# Designing a minibinder against a CHRD domain

A surface of strands, proline-containing loops and a short helix poses a mixed chemical problem. A binder has to cover nonpolar side chains while finding hydrogen-bond partners for the polar groups it takes away from water. Here that surface belongs to a bacterial CHRD domain-containing protein, and the binder is a 94-residue miniprotein.

Target sequence: MTPLPTLFRASLLATAMVFAGCSSTPMMNATPTTMATQTFRATLSAAAEVPSNASPGTGTMEATFDKGSSVLKWRVTYSGLTGPATMAHFHGPAMPGANAGVVVPFPSAASPAEGSATLTPAQVTDLMAGKWYVNIHTAQNPGGEIRGQVLAN

Starting binder: MVRKEIELDDGKITIALELYEFIDKKTGKKRYKVVIKQNIYGYLASGKYYFSNLEQFNKNVEALELQFKNSFSDFSKPLLLLDWLKEEVRKRIQ

Co-folded model of the target and the binder:
């Protein structure tokens, strides 16, 4: 894994799978009865951050993963932060109480933060296993102010 | 739709802003959307926000300025991209 150069401050933990490794069988959509999407939710709080903090900020995330395109679309709303959001990310893999590197930086972090990204197979595996969290950074909390585990619903 | 793109790190990072104008079906009035597209060493992501007036736009742009300054150690080109967006919006809203 090559770290991003000094031009990008947020850690982008990209799964650098030289062999994408996920397509041993072509997708046959002859019977479109399966769920093509998976939805996720997160509840963001300062108590969920590592380390926790006293911020009164709260937030929620809704997201939809399209299994056919591998595109995750999200919408995060939040309020009550100690200052403007400086960055927002998905992080993983981590269970509650542990930190992990950035997997998807948000191109737009101001509430409502809406975006999309195409995920790698390894990222999908971790997301489906409940090992991703979302968080919002501020100047007062540069490591993160509010955080929530991203869980399938 | 109008679009402008910049490159950083010898083209390994690209950021594009796209401005859309449309009619909100609920109100019948003009609304605008900004789409932020980024490619960072081959990792693609897109973000978006909506606005109807300069106050909303200015708030969103201030947030994006802060985000660019925190995301890039050399943020001069990203800020020039925001200046381009400000001018495009000014032409359309007044």
């Amino acid at each position: 894994m090559t770290p991003l150069p000094t031009l990008f401050r947020a850690s982008l933990l990209a799964t650098a799978m030289v062999f994408a490794g996920c397509s041993s069988t072509p997708m046959m959509n002859a019977t479109p009865t399966t769920m093509a999407t998976q939805t996720f939710r997160a509840t963001l709080s300062a108590a969920a951050e590592v380390p926790s903090n006293a911020s009164p900020g709260t937030g929620t995330m809704e997201a939809t993963f399209d299994k056919g395109s591998s595109v995750l679309k999200w919408r995060v709303t939040y309020s009550g932060l100690t200052g403007p959001a400086t960055m927002a990310h998905f992080h993983g893999p981590a269970m509650p109480g542990a930190n992990a590197g950035v997997v998807v930086p948000f191109p737009s972090a101001a509430s409502p933060a809406e975006g999309s990204a195409t995920l790698t197979p390894a990222q999908v595996t971790d997301l489906m296993a409940g090992k991703w969290y979302v968080n919002i950074h501020t100047a007062q909390n540069p490591g993160g102010e509010i955080r929530g585990q991203v869980l399938a619903n | 739709m109008v679009r402008k793109e910049i490159e950083l790190d010898d083209g390994k990072i690209t950021i594009a802003l796209e401005l859309y104008e449309f009619i909100d079906k609920k109100t019948g009035k003009k609304r605008y959307k900004v789409v932020i597209k980024q490619n960072i060493y081959g990792y693609l992501a897109s973000g978006k926000y909506y606005f109807s007036n300069l106050e909303q736009f200015n708030k969103n742009v201030e947030a994006l300025e802060l985000q660019f300054k925190n995301s890039f150690s050399d943020f001069s080109k990203p800020l020039l991209l925001l200046d381009w967006l400000k001018e495009e919006v000014r032409k359309r809203i007044q």

All structures and outcomes here are computed rather than measured, so real binding may differ. Each candidate mutates the running best, initially the starting binder. Residues are the binder's unless marked as the target's.

## Candidate 1

Problem: Gly47, on strand 4, grazes the target. In the helix, Leu66 rests against target Pro84 and Thr86, and Gln67 hydrogen-bonds to the backbone of target Phe106, Pro107 and Ala109. Should p.Gly47Leu + p.Leu66Arg + p.Gln67Leu go into affinity maturation?

Solution: No; predicted binding falls sharply. No reliable complex emerges. Leucine cannot make glutamine's side-chain hydrogen bonds, though the other mutations may also hurt.

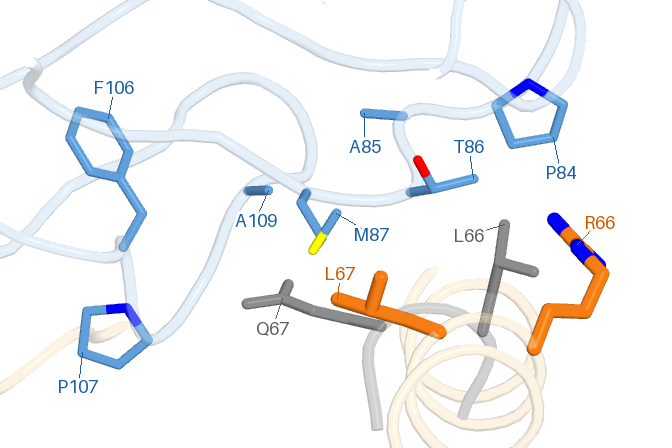
Mutations p.Gln67Leu + p.Leu66Arg overlaid on the earlier pose near target Pro84, Thr86 and Phe106, with old side chains gray, new ones orange and target residues blue. Here and below, any dashes link polar atoms that lie close in one sampled model; the description keeps to bonds found in a majority of the models.

## Candidate 2

Problem: Gln38, on strand 3, lies against target Pro107. Lys48, on strand 4, pairs backbones with target Glu114, and loop residue Ser73 hydrogen-bonds to target Thr6's backbone. Is p.Gln38Met + p.Lys48Asn + p.Ser73His likely to harm binding?

Solution: Yes, severe harm is predicted. The binder has no convincing placement, so the responsible mutation is unclear.

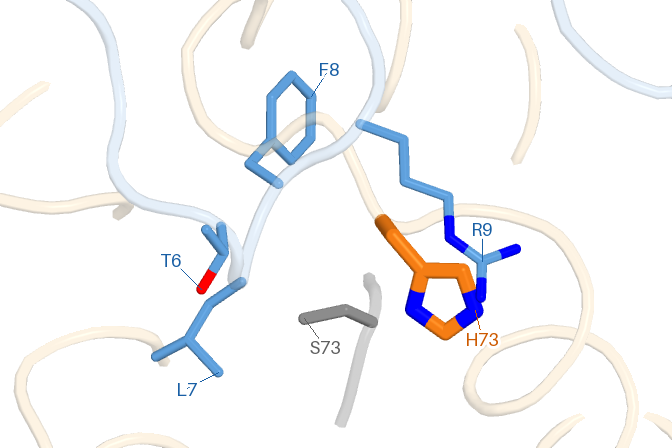
Mutation p.Ser73His overlaid on the earlier pose beside target Thr6 and Leu7.

## Candidate 3

Problem: Ser46, on strand 4, pairs backbones with target Ser116, while helical Ser71 touches target Phe8. Up, down or flat: where does p.Ser46Asn + p.Ser71Ile send predicted binding?

Solution: Far down. The pose becomes uncertain, perhaps because larger side chains crowd positions that accommodate serine.

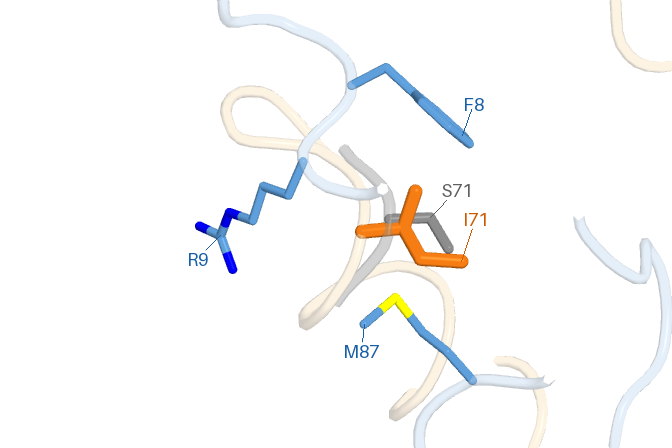
Mutation p.Ser71Ile overlaid on the earlier pose near target Phe8, Arg9 and Met87.

## Candidate 4

Problem: Loop residue Tyr41 leans on target Leu4 and Pro5, helical Asn60 has no stable target partner, and Ser73 bonds to target Thr6's backbone. Does p.Tyr41Met + p.Asn60Arg + p.Ser73Ile diminish predicted binding?

Solution: No; it is greatly enhanced in the model, and this becomes the running best. Met41 makes no lasting contact, but Arg60 hydrogen-bonds to target Ser108. New backbone bonds join Ile73 to target Leu7 and Leu44 to target Thr118. Longer strand pairing may explain the gain, though no single mutation can claim it.

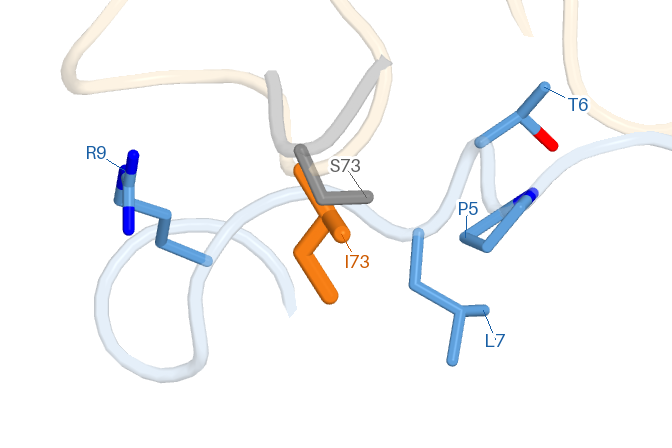
Mutation p.Ser73Ile beside target Thr6 and Leu7.

## Candidate 5

Problem: Ser46 pairs with target Ser116, while Gln67 bonds to the target's Phe106–Ala109 loop and touches its Ser108. Should p.Ser46Asn + p.Gln67Ile advance?

Solution: No; it is expected to undermine binding badly. No dependable pose remains. Isoleucine lacks glutamine's hydrogen-bonding amide, but Asn46, shared with candidate 3, is also suspect.

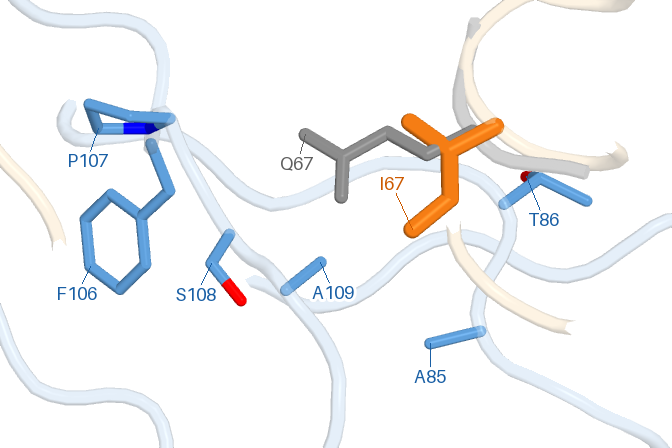
Mutation p.Gln67Ile overlaid on the earlier pose near target Phe106, Pro107 and Ala109.

## Candidate 6

Problem: Loop residue Asp10 lacks a lasting target contact, Ile13 on strand 2 meets target Phe8, and Arg60 bonds to target Ser108. Is p.Asp10Phe + p.Ile13Arg + p.Arg60Asn likely to be harmful?

Solution: Yes, very harmful to modelled binding. The binder shifts, neither Phe10 nor Arg13 engages, and Gln38 loses a hydrogen bond to target Pro105's backbone. Asn60 touches target Ala110, and Asn70 meets target Met87. Replacing isoleucine's nonpolar contact with a charged side chain plausibly contributes to the drop.

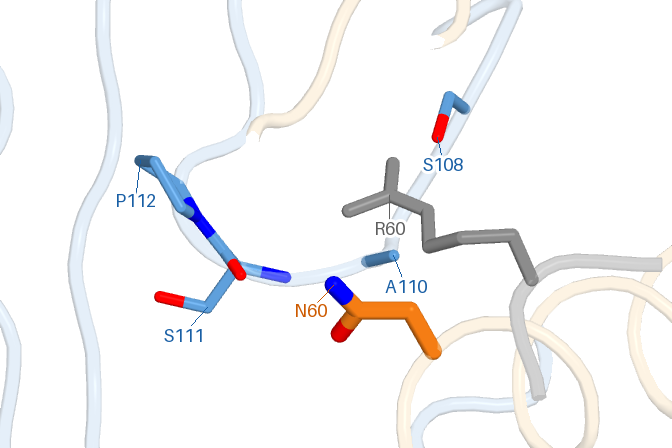
Mutation p.Arg60Asn near target Ser108 and Ala110.

## Candidate 7

Problem: Loop residue Asp9 skims target Thr6 and Leu7, and Arg60 bonds to target Ser108. Is predicted binding up, down or flat with p.Asp9Gly + p.Arg60Asn?

Solution: About flat, so the running best stays. Neither new residue holds the target, and Gln38's bond to target Pro105 disappears. Unless Gly9 compensates, that bond and Arg60 seem dispensable, which points to position 10 or 13 in candidate 6.

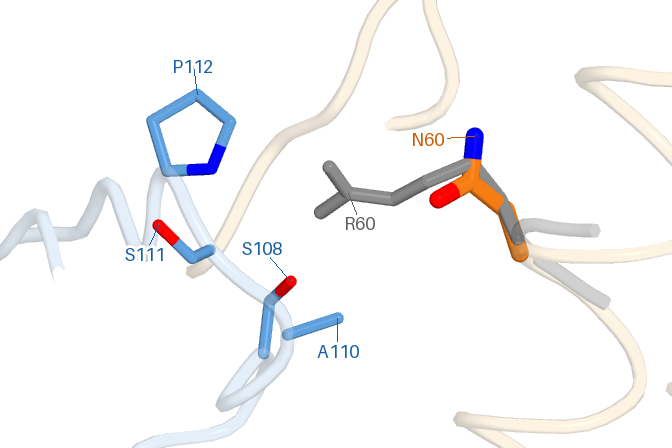
Mutation p.Arg60Asn near target Ser108 and Pro112.

## Candidate 8

Problem: Met41 has no regular target partner, Gln67 bonds to the target loop's backbone, and loop residue Phe72 sits against target Phe8. Is predicted binding diminished by p.Met41Tyr + p.Gln67Thr + p.Phe72Tyr?

Solution: Yes, greatly. The binder cannot be placed reliably. Tyr41 is compatible with the starting pose, so threonine's short reach or Tyr72's added hydroxyl seems a likelier cause.

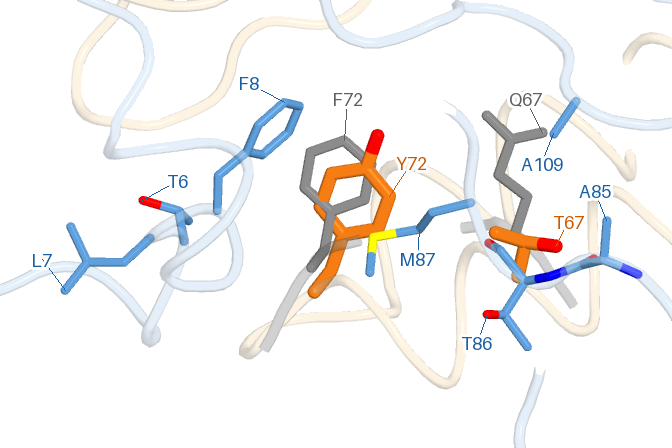
Mutations p.Gln67Thr + p.Phe72Tyr overlaid on the earlier pose near target Phe8, Thr86 and Ala109.

## Candidate 9

Problem: Gln67 bonds to target Phe106, Pro107 and Ala109, and Phe72 meets target Phe8. Does p.Gln67Ala + p.Phe72Tyr belong in affinity maturation?

Solution: No; computed binding is much weaker. The binder adopts a different pose, with Ala67 against target Pro96 and Tyr72 against target Asn153. Removing the amide may release an anchor, although Tyr72 again confounds the comparison.

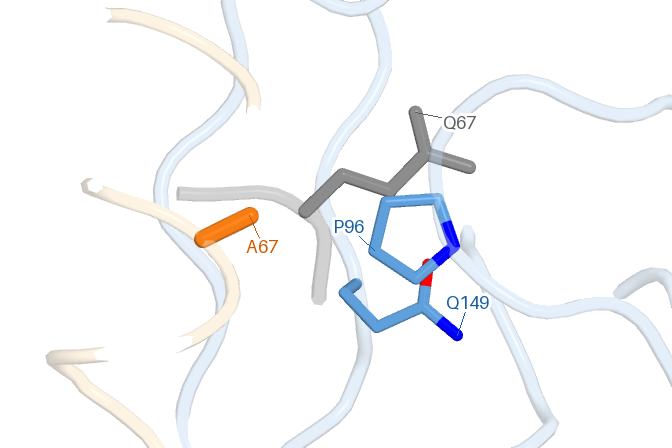
Mutation p.Gln67Ala near target Pro96 and Gln149, with the old binder overlaid on the new pose.

## Candidate 10

Problem: Asp10 has no stable target contact, while Ala45, on strand 4, nestles against target Pro107 and Ala117. Is p.Asp10Glu + p.Ala45Met likely to hurt binding?

Solution: Yes, a large loss is predicted. Glu10 remains unengaged, and Met45 contacts target Pro105 and Pro107. Arg60 and Ile73 gain packing, but the hydrogen bonds from Gln38 to target Pro105 and Leu44 to target Thr118 vanish. Methionine's bulk may pry the paired strands apart at one end.

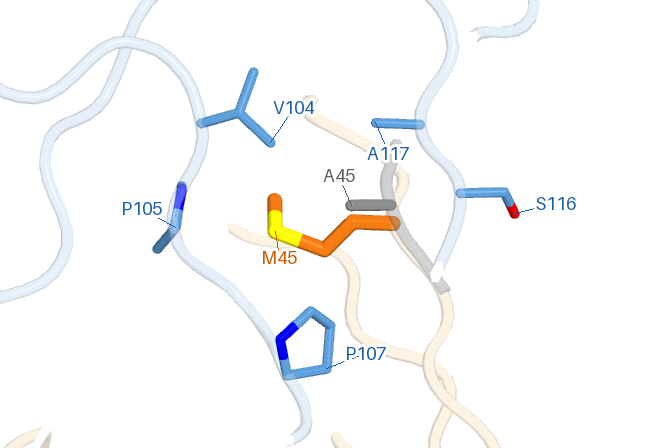
Mutation p.Ala45Met among target Pro105, Pro107 and Ala117.

## Candidate 11

Problem: Helical Ala63 just reaches target Ala110, and loop residue Asp74 has no persistent target contact. Up, down or flat: how does p.Ala63Leu + p.Asp74Leu affect modelled binding?

Solution: Steeply down. No credible pose is found. Leucine may be too large at position 63, or losing aspartate may unsettle the binder's loop.

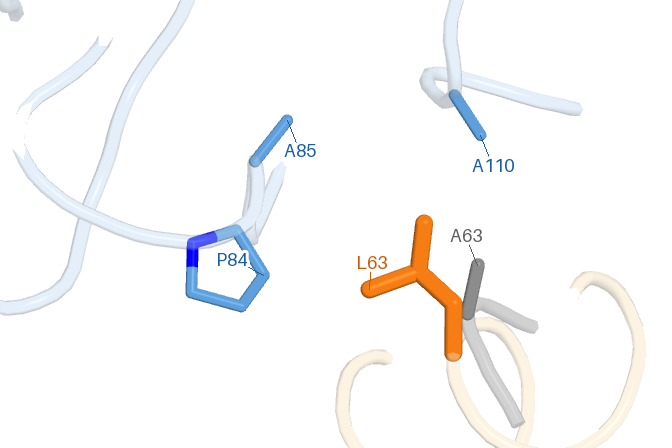
Mutation p.Ala63Leu overlaid on the earlier pose near target Pro84, Ala85 and Ala110.

## Candidate 12

Problem: Gln38 bonds to target Pro105's backbone and touches target Pro107, while Ile73 pairs backbones with target Leu7. Does p.Gln38Val + p.Ile73Tyr weaken predicted binding?

Solution: Yes, drastically. The complex becomes uncertain. Valine may be too short to cover the target prolines, or tyrosine's ring may disturb the loop's pairing.

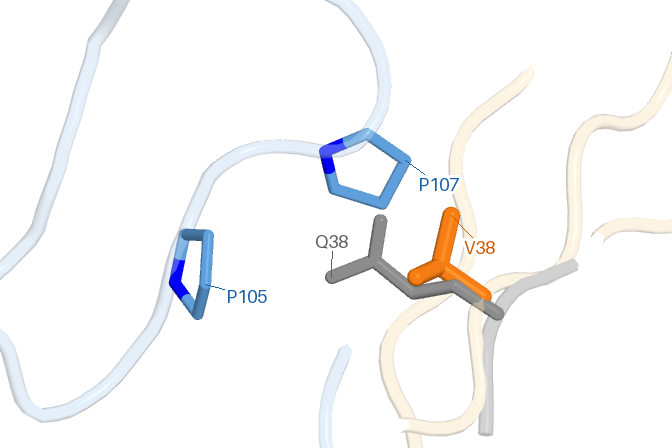
Mutation p.Gln38Val overlaid on the earlier pose beside target Pro105 and Pro107.

## Candidate 13

Problem: Gln38 contacts target Pro105 and Pro107, and helical Leu64 brushes the latter. Should p.Gln38Met + p.Leu64Lys be carried forward?

Solution: No; expected binding drops heavily. As with Met38 in candidate 2, no trustworthy pose appears. Methionine may fit poorly, though a charge replacing Leu64 could also disrupt packing.

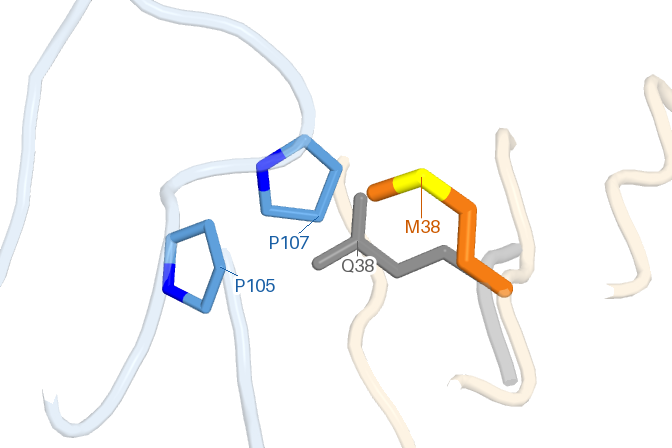
Mutation p.Gln38Met overlaid on the earlier pose beside target Pro105 and Pro107.

## Candidate 14

Problem: Asp9 lightly contacts target Thr6 and Leu7, and Tyr49, on strand 4, grazes target Ser108. Is p.Asp9Thr + p.Tyr49Phe likely to harm binding?

Solution: No, it is predicted to help, and this becomes the running best. Thr9 has no stable target partner, and Phe49 still only grazes target Ser108. The pose shifts, bringing Arg60 against target Ala110 and breaking Gln38's bond to target Pro105. The mutated residues' contacts do not explain the gain.

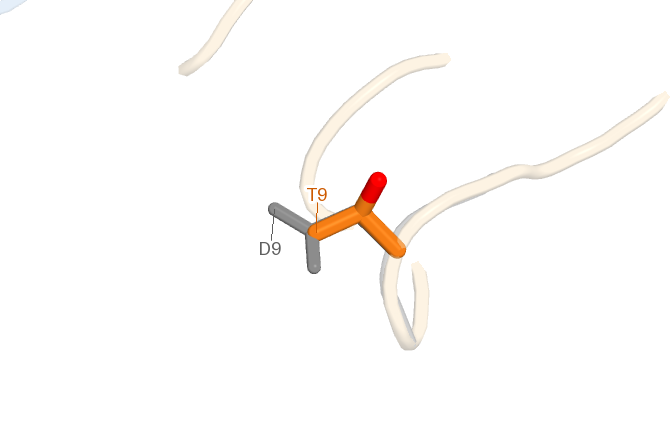
Mutation p.Asp9Thr, with the old binder overlaid on the new pose and no target residue near enough to draw.

## Candidate 15

Problem: On strand 4, Tyr43 covers target Arg9, Ala10 and Ser11, and Ala45 touches target Pro107. Gln67 bonds to the target loop's backbone. Does p.Tyr43Met + p.Ala45Ser + p.Gln67Phe leave predicted binding up, down or flat?

Solution: Down. In a shifted pose, Met43 touches target Pro105, whose backbone bonds to Ser45 and Gln38. Phe67 lies across target Met87 and Pro107–Ala109, while Arg60 loses its bond to target Ser108. The new contacts apparently fall short of replacing the old.

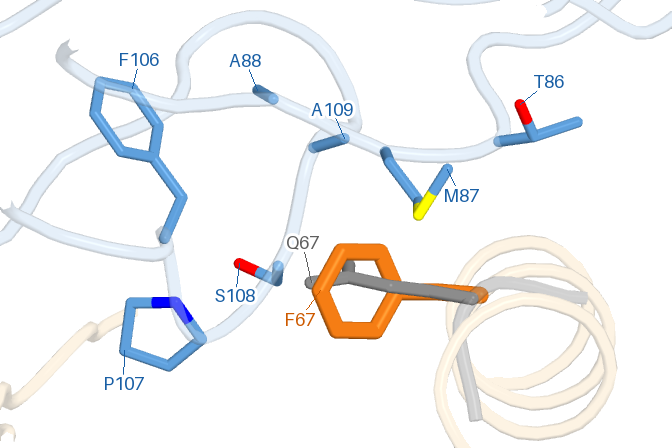
Mutation p.Gln67Phe near target Met87, Pro107 and Ala109.

## Candidate 16

Problem: Met41 is unengaged, Gly47 skims target Pro107, Ser108, Glu114 and Gly115, and Gln67 bonds to the target loop. Is computed binding diminished by p.Met41Lys + p.Gly47Ser + p.Gln67Thr?

Solution: Yes, strongly. Lys41 stays free, Ser47 bonds to the backbone of target Ser108 and Glu114, and Thr67 scarcely reaches the loop. As the binder shifts, Tyr43 meets target Val104 and Pro105, and Arg60 loses contacts with target Ser108 and Ala110. Serine's new bonds seemingly cannot offset losing glutamine's.

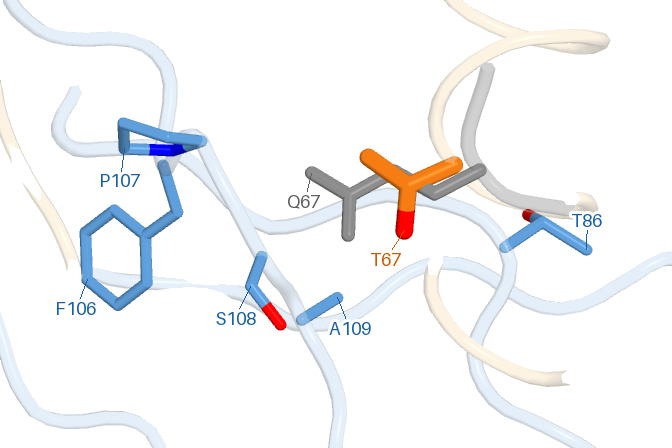
Mutation p.Gln67Thr near target Phe106, Pro107 and Ala109.

## What this target wants

Candidate 14 is the overall best, with predicted binding far above the start. It carries p.Asp9Thr + p.Tyr41Met + p.Tyr49Phe + p.Asn60Arg + p.Ser73Ile.

Final binder: MVRKEIELTDGKITIALELYEFIDKKTGKKRYKVVIKQNIMGYLASGKFYFSNLEQFNKRVEALELQFKNSFIDFSKPLLLLDWLKEEVRKRIQ

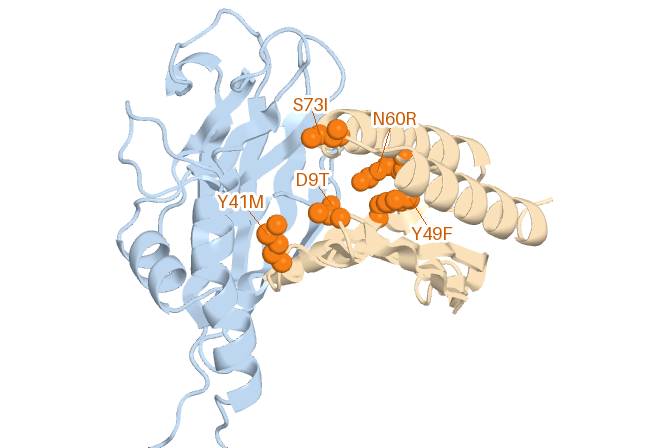
The final complex, with the target pale blue, the binder pale orange and side chains that differ from the start as orange spheres.

The predictions favor a binder that pairs with the target's strand and grips the neighboring loop. In the confidently modelled final interface, Leu44, Ser46 and Lys48 pair backbones with target Thr118, Ser116 and Glu114. Ile36, Gln38 and Ala45 surround target Pro107, Tyr43 lies along the target's helix, and Leu66 and Asn70 cover target Thr86.

The most consistent preference is glutamine at position 67, whose amide reaches the target loop's backbone. Every replacement fares worse, though always alongside other mutations. Position 38 also appears to prefer glutamine, even without its hydrogen bond. Arg60 bonds to target Ser108, Ala110 and Pro112, but may be optional.

With the same caution about combined mutations, the predictions favor small side chains at 45, 46, 47 and 63 and nonpolar ones at 13, 64 and 66. They argue against adding bulk to the first group, adding charge to the second, or trading Gln67's hydrogen bonds for nonpolar contact.